The starting design was a 69-residue minibinder that laid two helices against an HSF-type DNA-binding domain-containing protein from a flowering plant (Magnoliopsida).

Target sequence: MDPKPLECLQGTPIPPFLSKTFDLVDDPELDQIISWTDSGSSFVVWDPIEFARRILPKNFKHNNLSSFVRQLNTYVRMICSSVSVFSRF

Starting design: DEEEEEEIIRLWREAVAISFFVERAARSGADPDVATAAFIRYMSLMRAFRRRKRRFLRRRRREEEKKQQ

Computed backbone of the complex, before any changes:
């Protein structure tokens, strides 16, 4: 029989950019800066200035919103210029 | 409870697998619509995983507390 299943999840690497981006979007303490929409089908950066100034340095070792958007665009085509609105389902 | 735990693990495993596909698609310049769909699925699976895991662990803790009464 398998060992305790939830404990077997440790150590599995998700690519860092994807893991860190999810953690930021899902963090309720950051909801005024970046959060899921009410539907949960997309996320929005509400305050790009605070996101770049306070959040990016702690998670990505830079304070450049354009670098974050450029990297995000390698995974998803964004239409919005300020990352205020992302893809919809 | 064992069925829920198995489903939570399944969500994690799928999210991990999708995450590697998303990374590969980004590096290879895959069809933008396919890459976008994969990223969205990754985010959705991770959200489902985190919400159900949190609920499951909270429920298990309450069950343990009732056994102590």
């Amino acid at each position: 029989m398998d060992p305790k299943p939830l404990e077997c999840l440790q150590g599995t690497p998700i690519p860092p950019f994807l893991s860190k981006t999810f953690d930021l979007v899902d963090d309720p303490e950051l909801d005024q800066i970046i959060s899921w929409t009410d539907s949960g089908s997309s996320f929005v950066v509400w305050d790009p200035i605070e996101f770049a100034r306070r959040i990016l340095p702690k998670n990505f070792k830079h304070n450049n919103l354009s670098s974050f958007v450029r990297q995000l665009n390698t995974y998803v085509r964004m239409i919005c210029s300020s990352v205020s609105v992302f893809s919809r389902f | 409870d064992e069925e829920e735990e198995e489903e939570i693990i399944r969500l994690w495993r799928e999210a991990v697998a999708i995450s590697f596909f998303v990374e590969r698609a980004a590096r290879s310049g895959a069809d933008p619509d396919v890459a976008t769909a994969a990223f969205i699925r990754y985010m959705s699976l991770m959200r489902a995983f985190r919400r159900r895991k949190r609920r499951f662990l909270r429920r298990r803790r309450r069950e343990e507390e009732k056994k102590q009464q």

The binder's first helix ran along target P5, L6, L9, T12, I14 and P15 and reached target L18 and Y75. Its second helix covered a largely nonpolar target surface that included L18, F22, W36 and F43. All structures and effects described here came from computation, with modelled interfaces being scored, and none from experiment. Each variant was made from the working design, the best one up to that point, and compared with it.

## Variant 1: F20L and Y42W

Binder F20 rested on target P15, while binder Y42 touched target I14, L18 and F22 and hydrogen-bonded to the backbone of that leucine. With F20L and Y42W together, the variant was predicted to bind worse. The new leucine only grazed the target, and the tryptophan lost both the hydrogen bond and the contact with target I14. Either substitution could have been responsible.

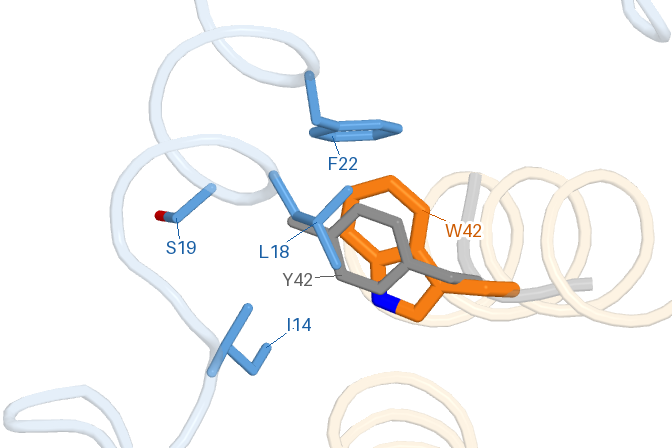
Y42W beside target I14, L18, S19 and F22, with the old side chain in gray, the new one in orange and the target's residues in blue. The close-ups each come from a single predicted structure, whose polar contacts are dashed; the text counts only contacts that most of the models share.

## Variant 2: S19P

S19P replaced a first-helix serine that only brushed target I14, P15 and L18. The result was far inferior by the score, and the binder could not be placed reliably. Proline lacks the backbone NH that helical hydrogen bonding needs, so it probably distorted the helix.

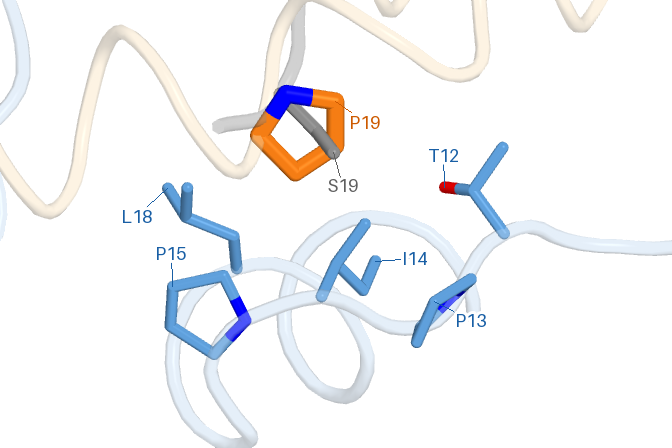
S19P near target T12, P13, I14, P15 and L18.

## Variant 3: W12F and F49H

W12F shrank an aromatic residue lying against target L9, T12 and I14, and F49H replaced a second-helix ring that touched target L9. The pair was predicted to bind better and became the working design. Binder F12 kept the tryptophan's partners, H49 made only glancing contact with target L9, and binder S19 settled against target P15. The smaller ring at position 12 may have fitted more easily, although neither substitution was tested alone.

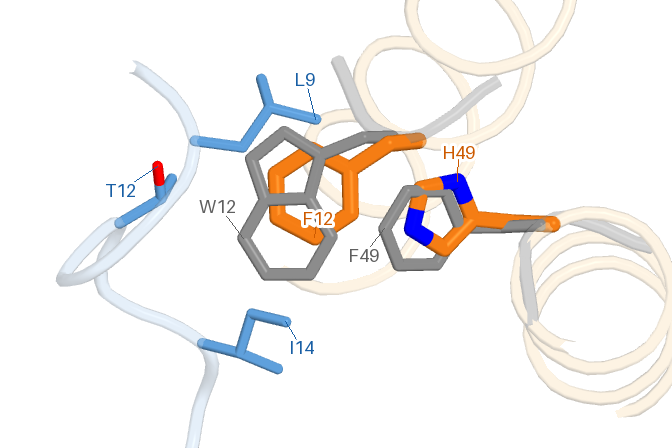
W12F and F49H with target L9, T12 and I14.

## Variant 4: I9F and V22F

I9F and V22F enlarged two first-helix residues, the isoleucine touching target P5 and L9 and the valine touching target L18 and Y75. Predicted binding was much worse. Binder F9 met target K4, L6 and L9, and binder F22 kept the valine's partners, but binder E23 lost its hydrogen bond to target Y75, and binder E5 and A26 each lost some packing. Extra bulk at one or both sites may have displaced the helix.

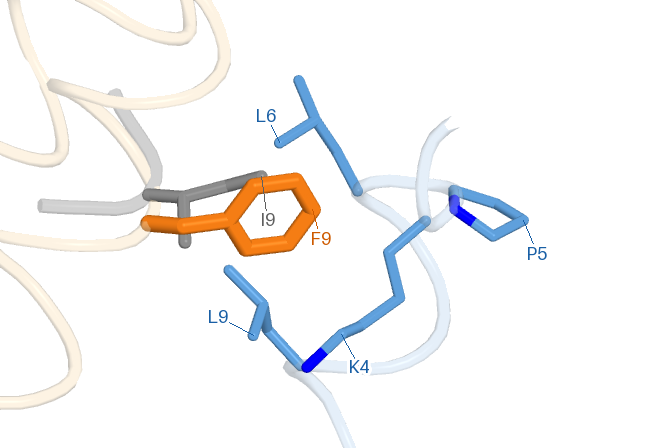
I9F among target K4, P5, L6 and L9.

## Variant 5: M46I

In the second helix, M46I changed a methionine that leaned on target F22. This variant was predicted to bind far worse and gave no dependable model of the complex. Isoleucine branches close to the backbone and may have been unable to match methionine's flexible reach.

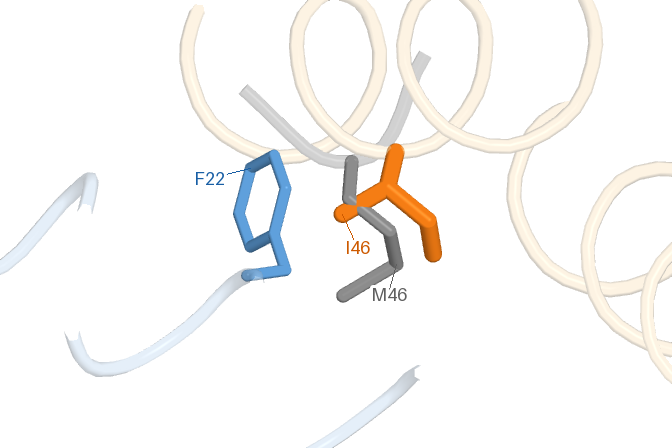
M46I next to target F22.

## Variant 6: T36V

T36V exchanged a hydroxyl for a methyl group on a residue that touched target V76 and hydrogen-bonded to the backbone of target R77. By the score, it was inferior. The valine lay against target Y75 instead, and binder E23 lost its hydrogen bond to that tyrosine. Since threonine and valine are so alike in shape, the hydroxyl was probably what located this part of the binder.

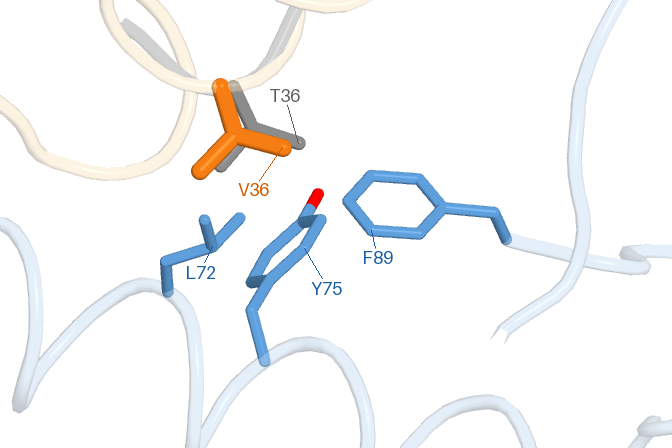
T36V with target L72, Y75 and F89, the earlier binder superimposed on the new pose.

## Variant 7: M43I

M43I altered a methionine nestled among target F22, V25, W36 and F43. The variant was predicted to bind worse. Of those partners, isoleucine retained only W36, and a new hydrogen bond from binder R47 to the backbone of target G40 did not compensate. A long, unbranched chain seemed better able to span this nonpolar patch.

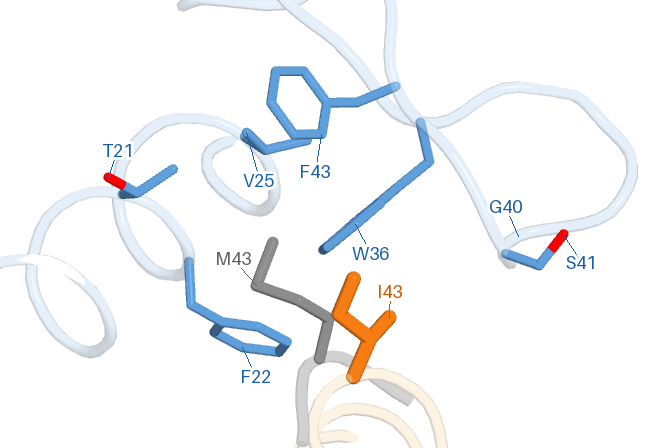
M43I and its target surroundings, including F22, V25, W36, G40 and F43.

## Variant 8: F12V

F12V removed the binder ring that covered target L9, T12 and I14. It proved greatly inferior by the score, with no trustworthy bound arrangement. Both tryptophan and phenylalanine had reached these residues, and valine was probably too short to do so.

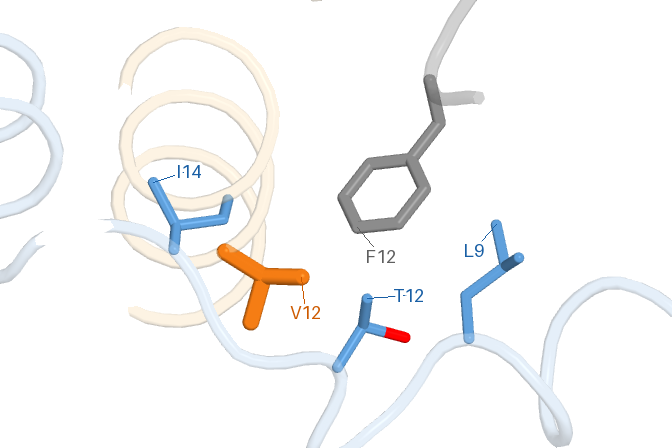
F12V overlaid on the earlier design's pose, with target L9, T12 and I14.

## Variant 9: F39K

Binder F39 sat among target L18, F43, L72, Y75 and V76, and F39K put lysine in its place. The variant was predicted to bind far worse, and its position on the target was uncertain. Lysine would bring a charge into a hydrophobic cluster while giving up the ring's broad packing surface, a likely double cost.

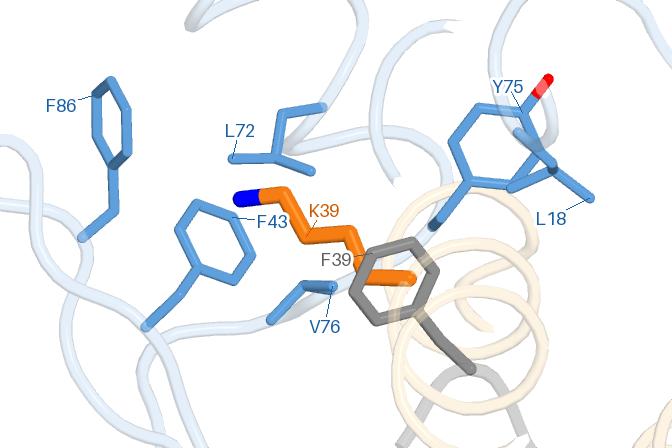
F39K overlaid on the earlier design's pose, amid target L18, F43, L72, Y75 and V76.

## Variant 10: S19D and E23L

S19D and E23L changed two binder residues that touched target P15, with the glutamate also hydrogen-bonding to target Y75. Together they were far inferior by the score, and no reliable complex emerged. A charge beside the nonpolar proline, the removal of the hydrogen-bonding group, or both could have been the cause.

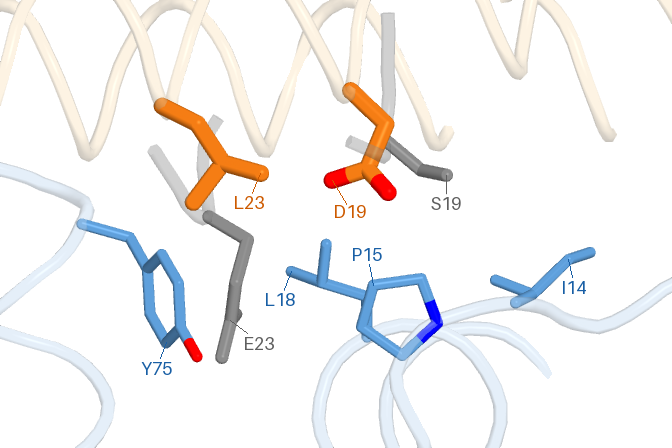
S19D and E23L overlaid on the earlier design's pose, with target I14, P15, L18 and Y75.

## Variant 11: Y42V

Y42V cut back the tyrosine that contacted target I14 and L18 and hydrogen-bonded to the latter's backbone. The prediction was for much worse binding, without a well-defined placement. Valine offered neither the reach nor the hydroxyl. Tryptophan had also lost the hydrogen bond, which suggested that this site suited tyrosine's combination of ring and polar tip.

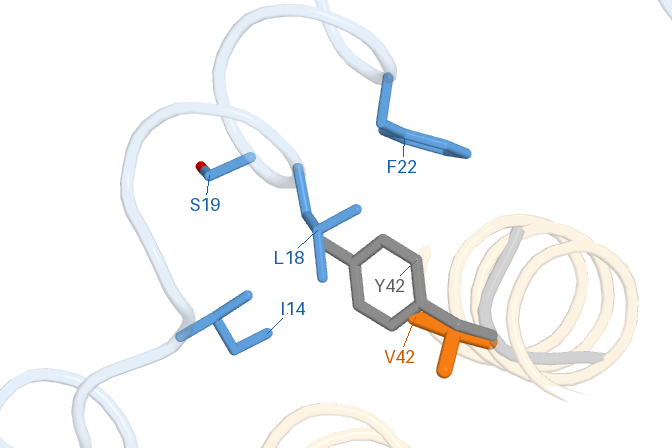
Y42V facing target I14, L18, S19 and F22.

## Variant 12: R50L

R50L replaced an arginine that lay along target F22 and formed a salt bridge with target D23. The variant was inferior by the score. Leucine preserved the nonpolar contact but could not pair with the aspartate, the likeliest reason for the decline. Farther away, binder E23 lost its hydrogen bond to target Y75, and binder P32 left target R77.

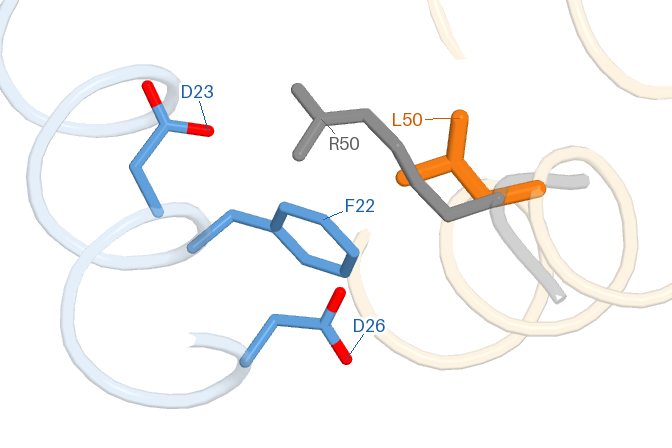
R50L with target F22, D23 and D26.

## Variant 13: R47M

Binder R47 rested against target F22 and W36. With R47M, the design was predicted to bind worse. Methionine kept both aromatic partners, and only a distant contact between binder A26 and target T74 disappeared, so the contacts offered no clear explanation.

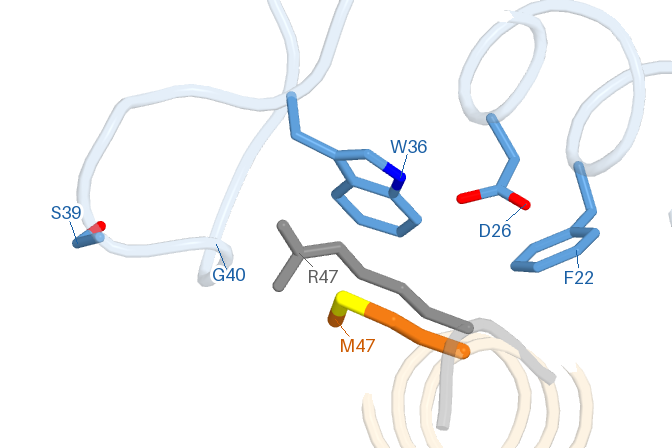
R47M near target F22, D26, W36, S39 and G40.

## Variant 14: V22T

V22T introduced a hydroxyl, with little change in size, where the binder met target L18 and Y75. This variant was superior by the score and was carried forward as the working design. Threonine kept both partners. Binder E23 now packed against target Y75, binder T36 made a backbone-to-backbone hydrogen bond with the same tyrosine, and binder F20 reached target I14. The benefit may have come from a subtle reseating of the helices.

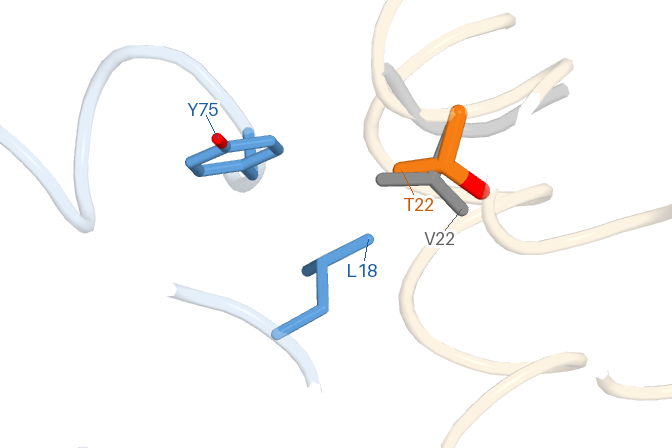
V22T beside target L18 and Y75.

## Variant 15: E23I

E23I replaced the glutamate that touched target P15 and Y75 and hydrogen-bonded to the tyrosine. It was predicted to bind far worse. Isoleucine touched both residues and added target L18, but could make no side-chain hydrogen bond. The polar interaction was apparently worth more than the additional nonpolar contact.

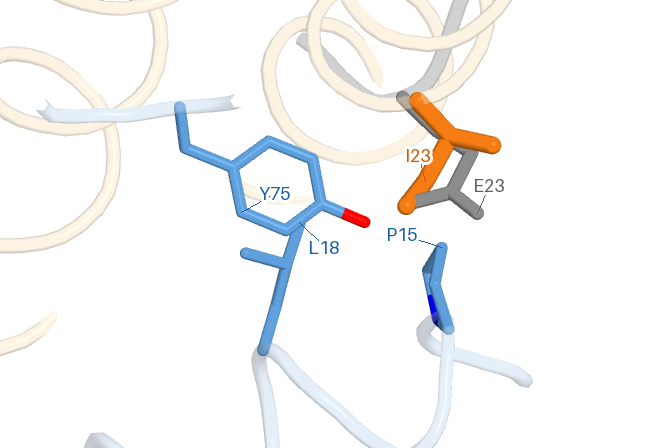
E23I with target P15, L18 and Y75.

## Variant 16: R54Y

In the working design, binder R54 formed a salt bridge with target D26. R54Y left predicted binding about the same and was not adopted. The tyrosine found no lasting contact, but binder R50 took up a salt bridge with target D26, perhaps offsetting the loss.

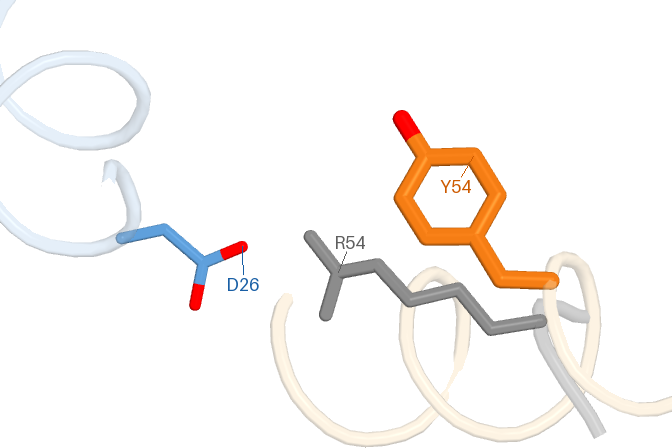
R54Y and target D26.

## Variant 17: I40W

I40W enlarged a second-helix residue that had touched target F89 at the start but had no consistent partner in the working design. The variant was predicted to bind better and became the new working design. Tryptophan reached target S42 and F43, probably extending the interface onto surface that the shorter isoleucine had left uncovered.

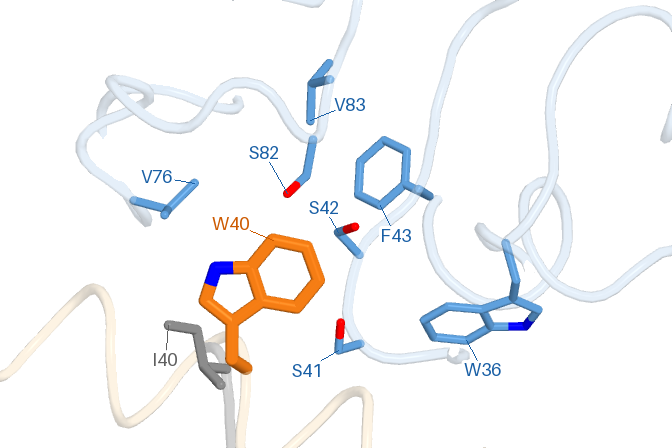
I40W and nearby target residues, including W36, S41, S42, F43 and V76.

## Variant 18: I9V

I9V trimmed one carbon from a side chain touching target P5 and L9. The variant was roughly equal by the score, so isoleucine stayed. Valine held on to target L9 alone, which suggested that this position's contact with target P5 contributed little.

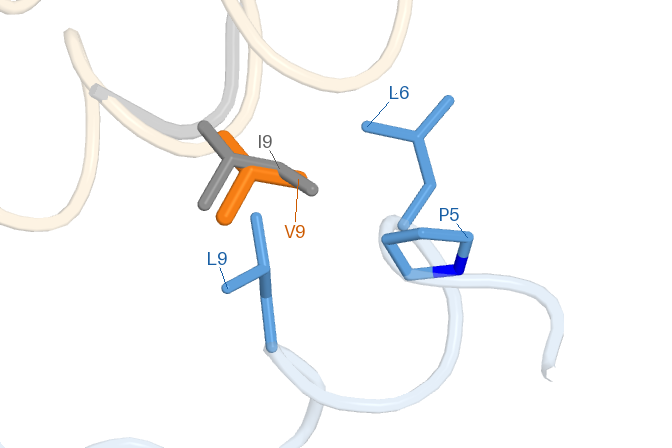
I9V near target P5, L6 and L9.

## Variant 19: R54Y

R54Y was made again, now in the design carrying W40, where the arginine still paired with target D26. Predicted binding was essentially unchanged, and the arginine was retained. Tyrosine again had no stable partner, while binder L57 gained contact with target L6 and binder R60 approached the like-charged target K4. No replacement salt bridge appeared this time, so the original one was probably dispensable.

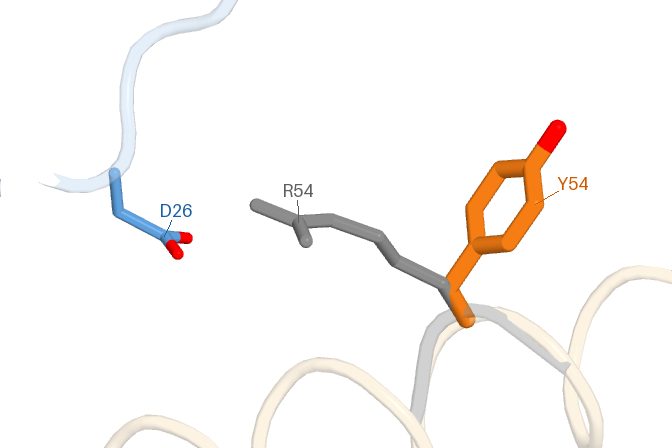
R54Y shown with target D26.

## The final design and what the target wanted

The best design overall was variant 17, which carried W12F, V22T, I40W and F49H and was predicted to bind far better than the starting design.

Final design: DEEEEEEIIRLFREAVAISFFTERAARSGADPDVATAAFWRYMSLMRAHRRRKRRFLRRRRREEEKKQQ

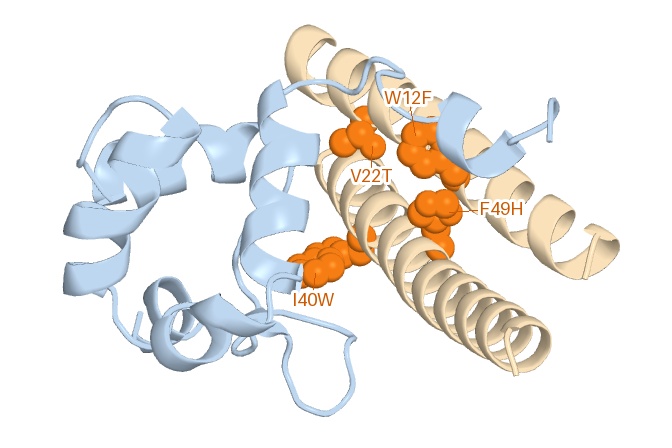
The whole final complex, with the target in pale blue, the binder in pale orange and the side chains that differ from the start as orange spheres.

The predictions favored a broad nonpolar core on the binder's second helix. This meant phenylalanine at position 39 against target L18, F43, L72 and V76, tryptophan at 40 reaching target S42 and F43, and flexible methionines at 43 and 46 around target F22, with arginine preferred to methionine at 47. On the first helix, they favored an aromatic ring at 12 over target L9, T12 and I14, and small, uncharged residues at 19 and 22, with threonine preferred to valine at the latter.

Around that core, they favored specific polar partners: binder E23 for target Y75, binder T36 for the backbone of target R77, binder Y42 for the backbone of target L18, and binder R50 for target D23. Nonpolar replacements at each of these positions were predicted to bind worse, whereas binder position 54 tolerated tyrosine and position 9 tolerated valine.

The predictions also argued against proline within the binder's first helix, a charge at 39, a short side chain at 12, and isoleucine at 43 or 46. Bulky rings at binder positions 9 and 22 were disfavored too, though they were tested only together.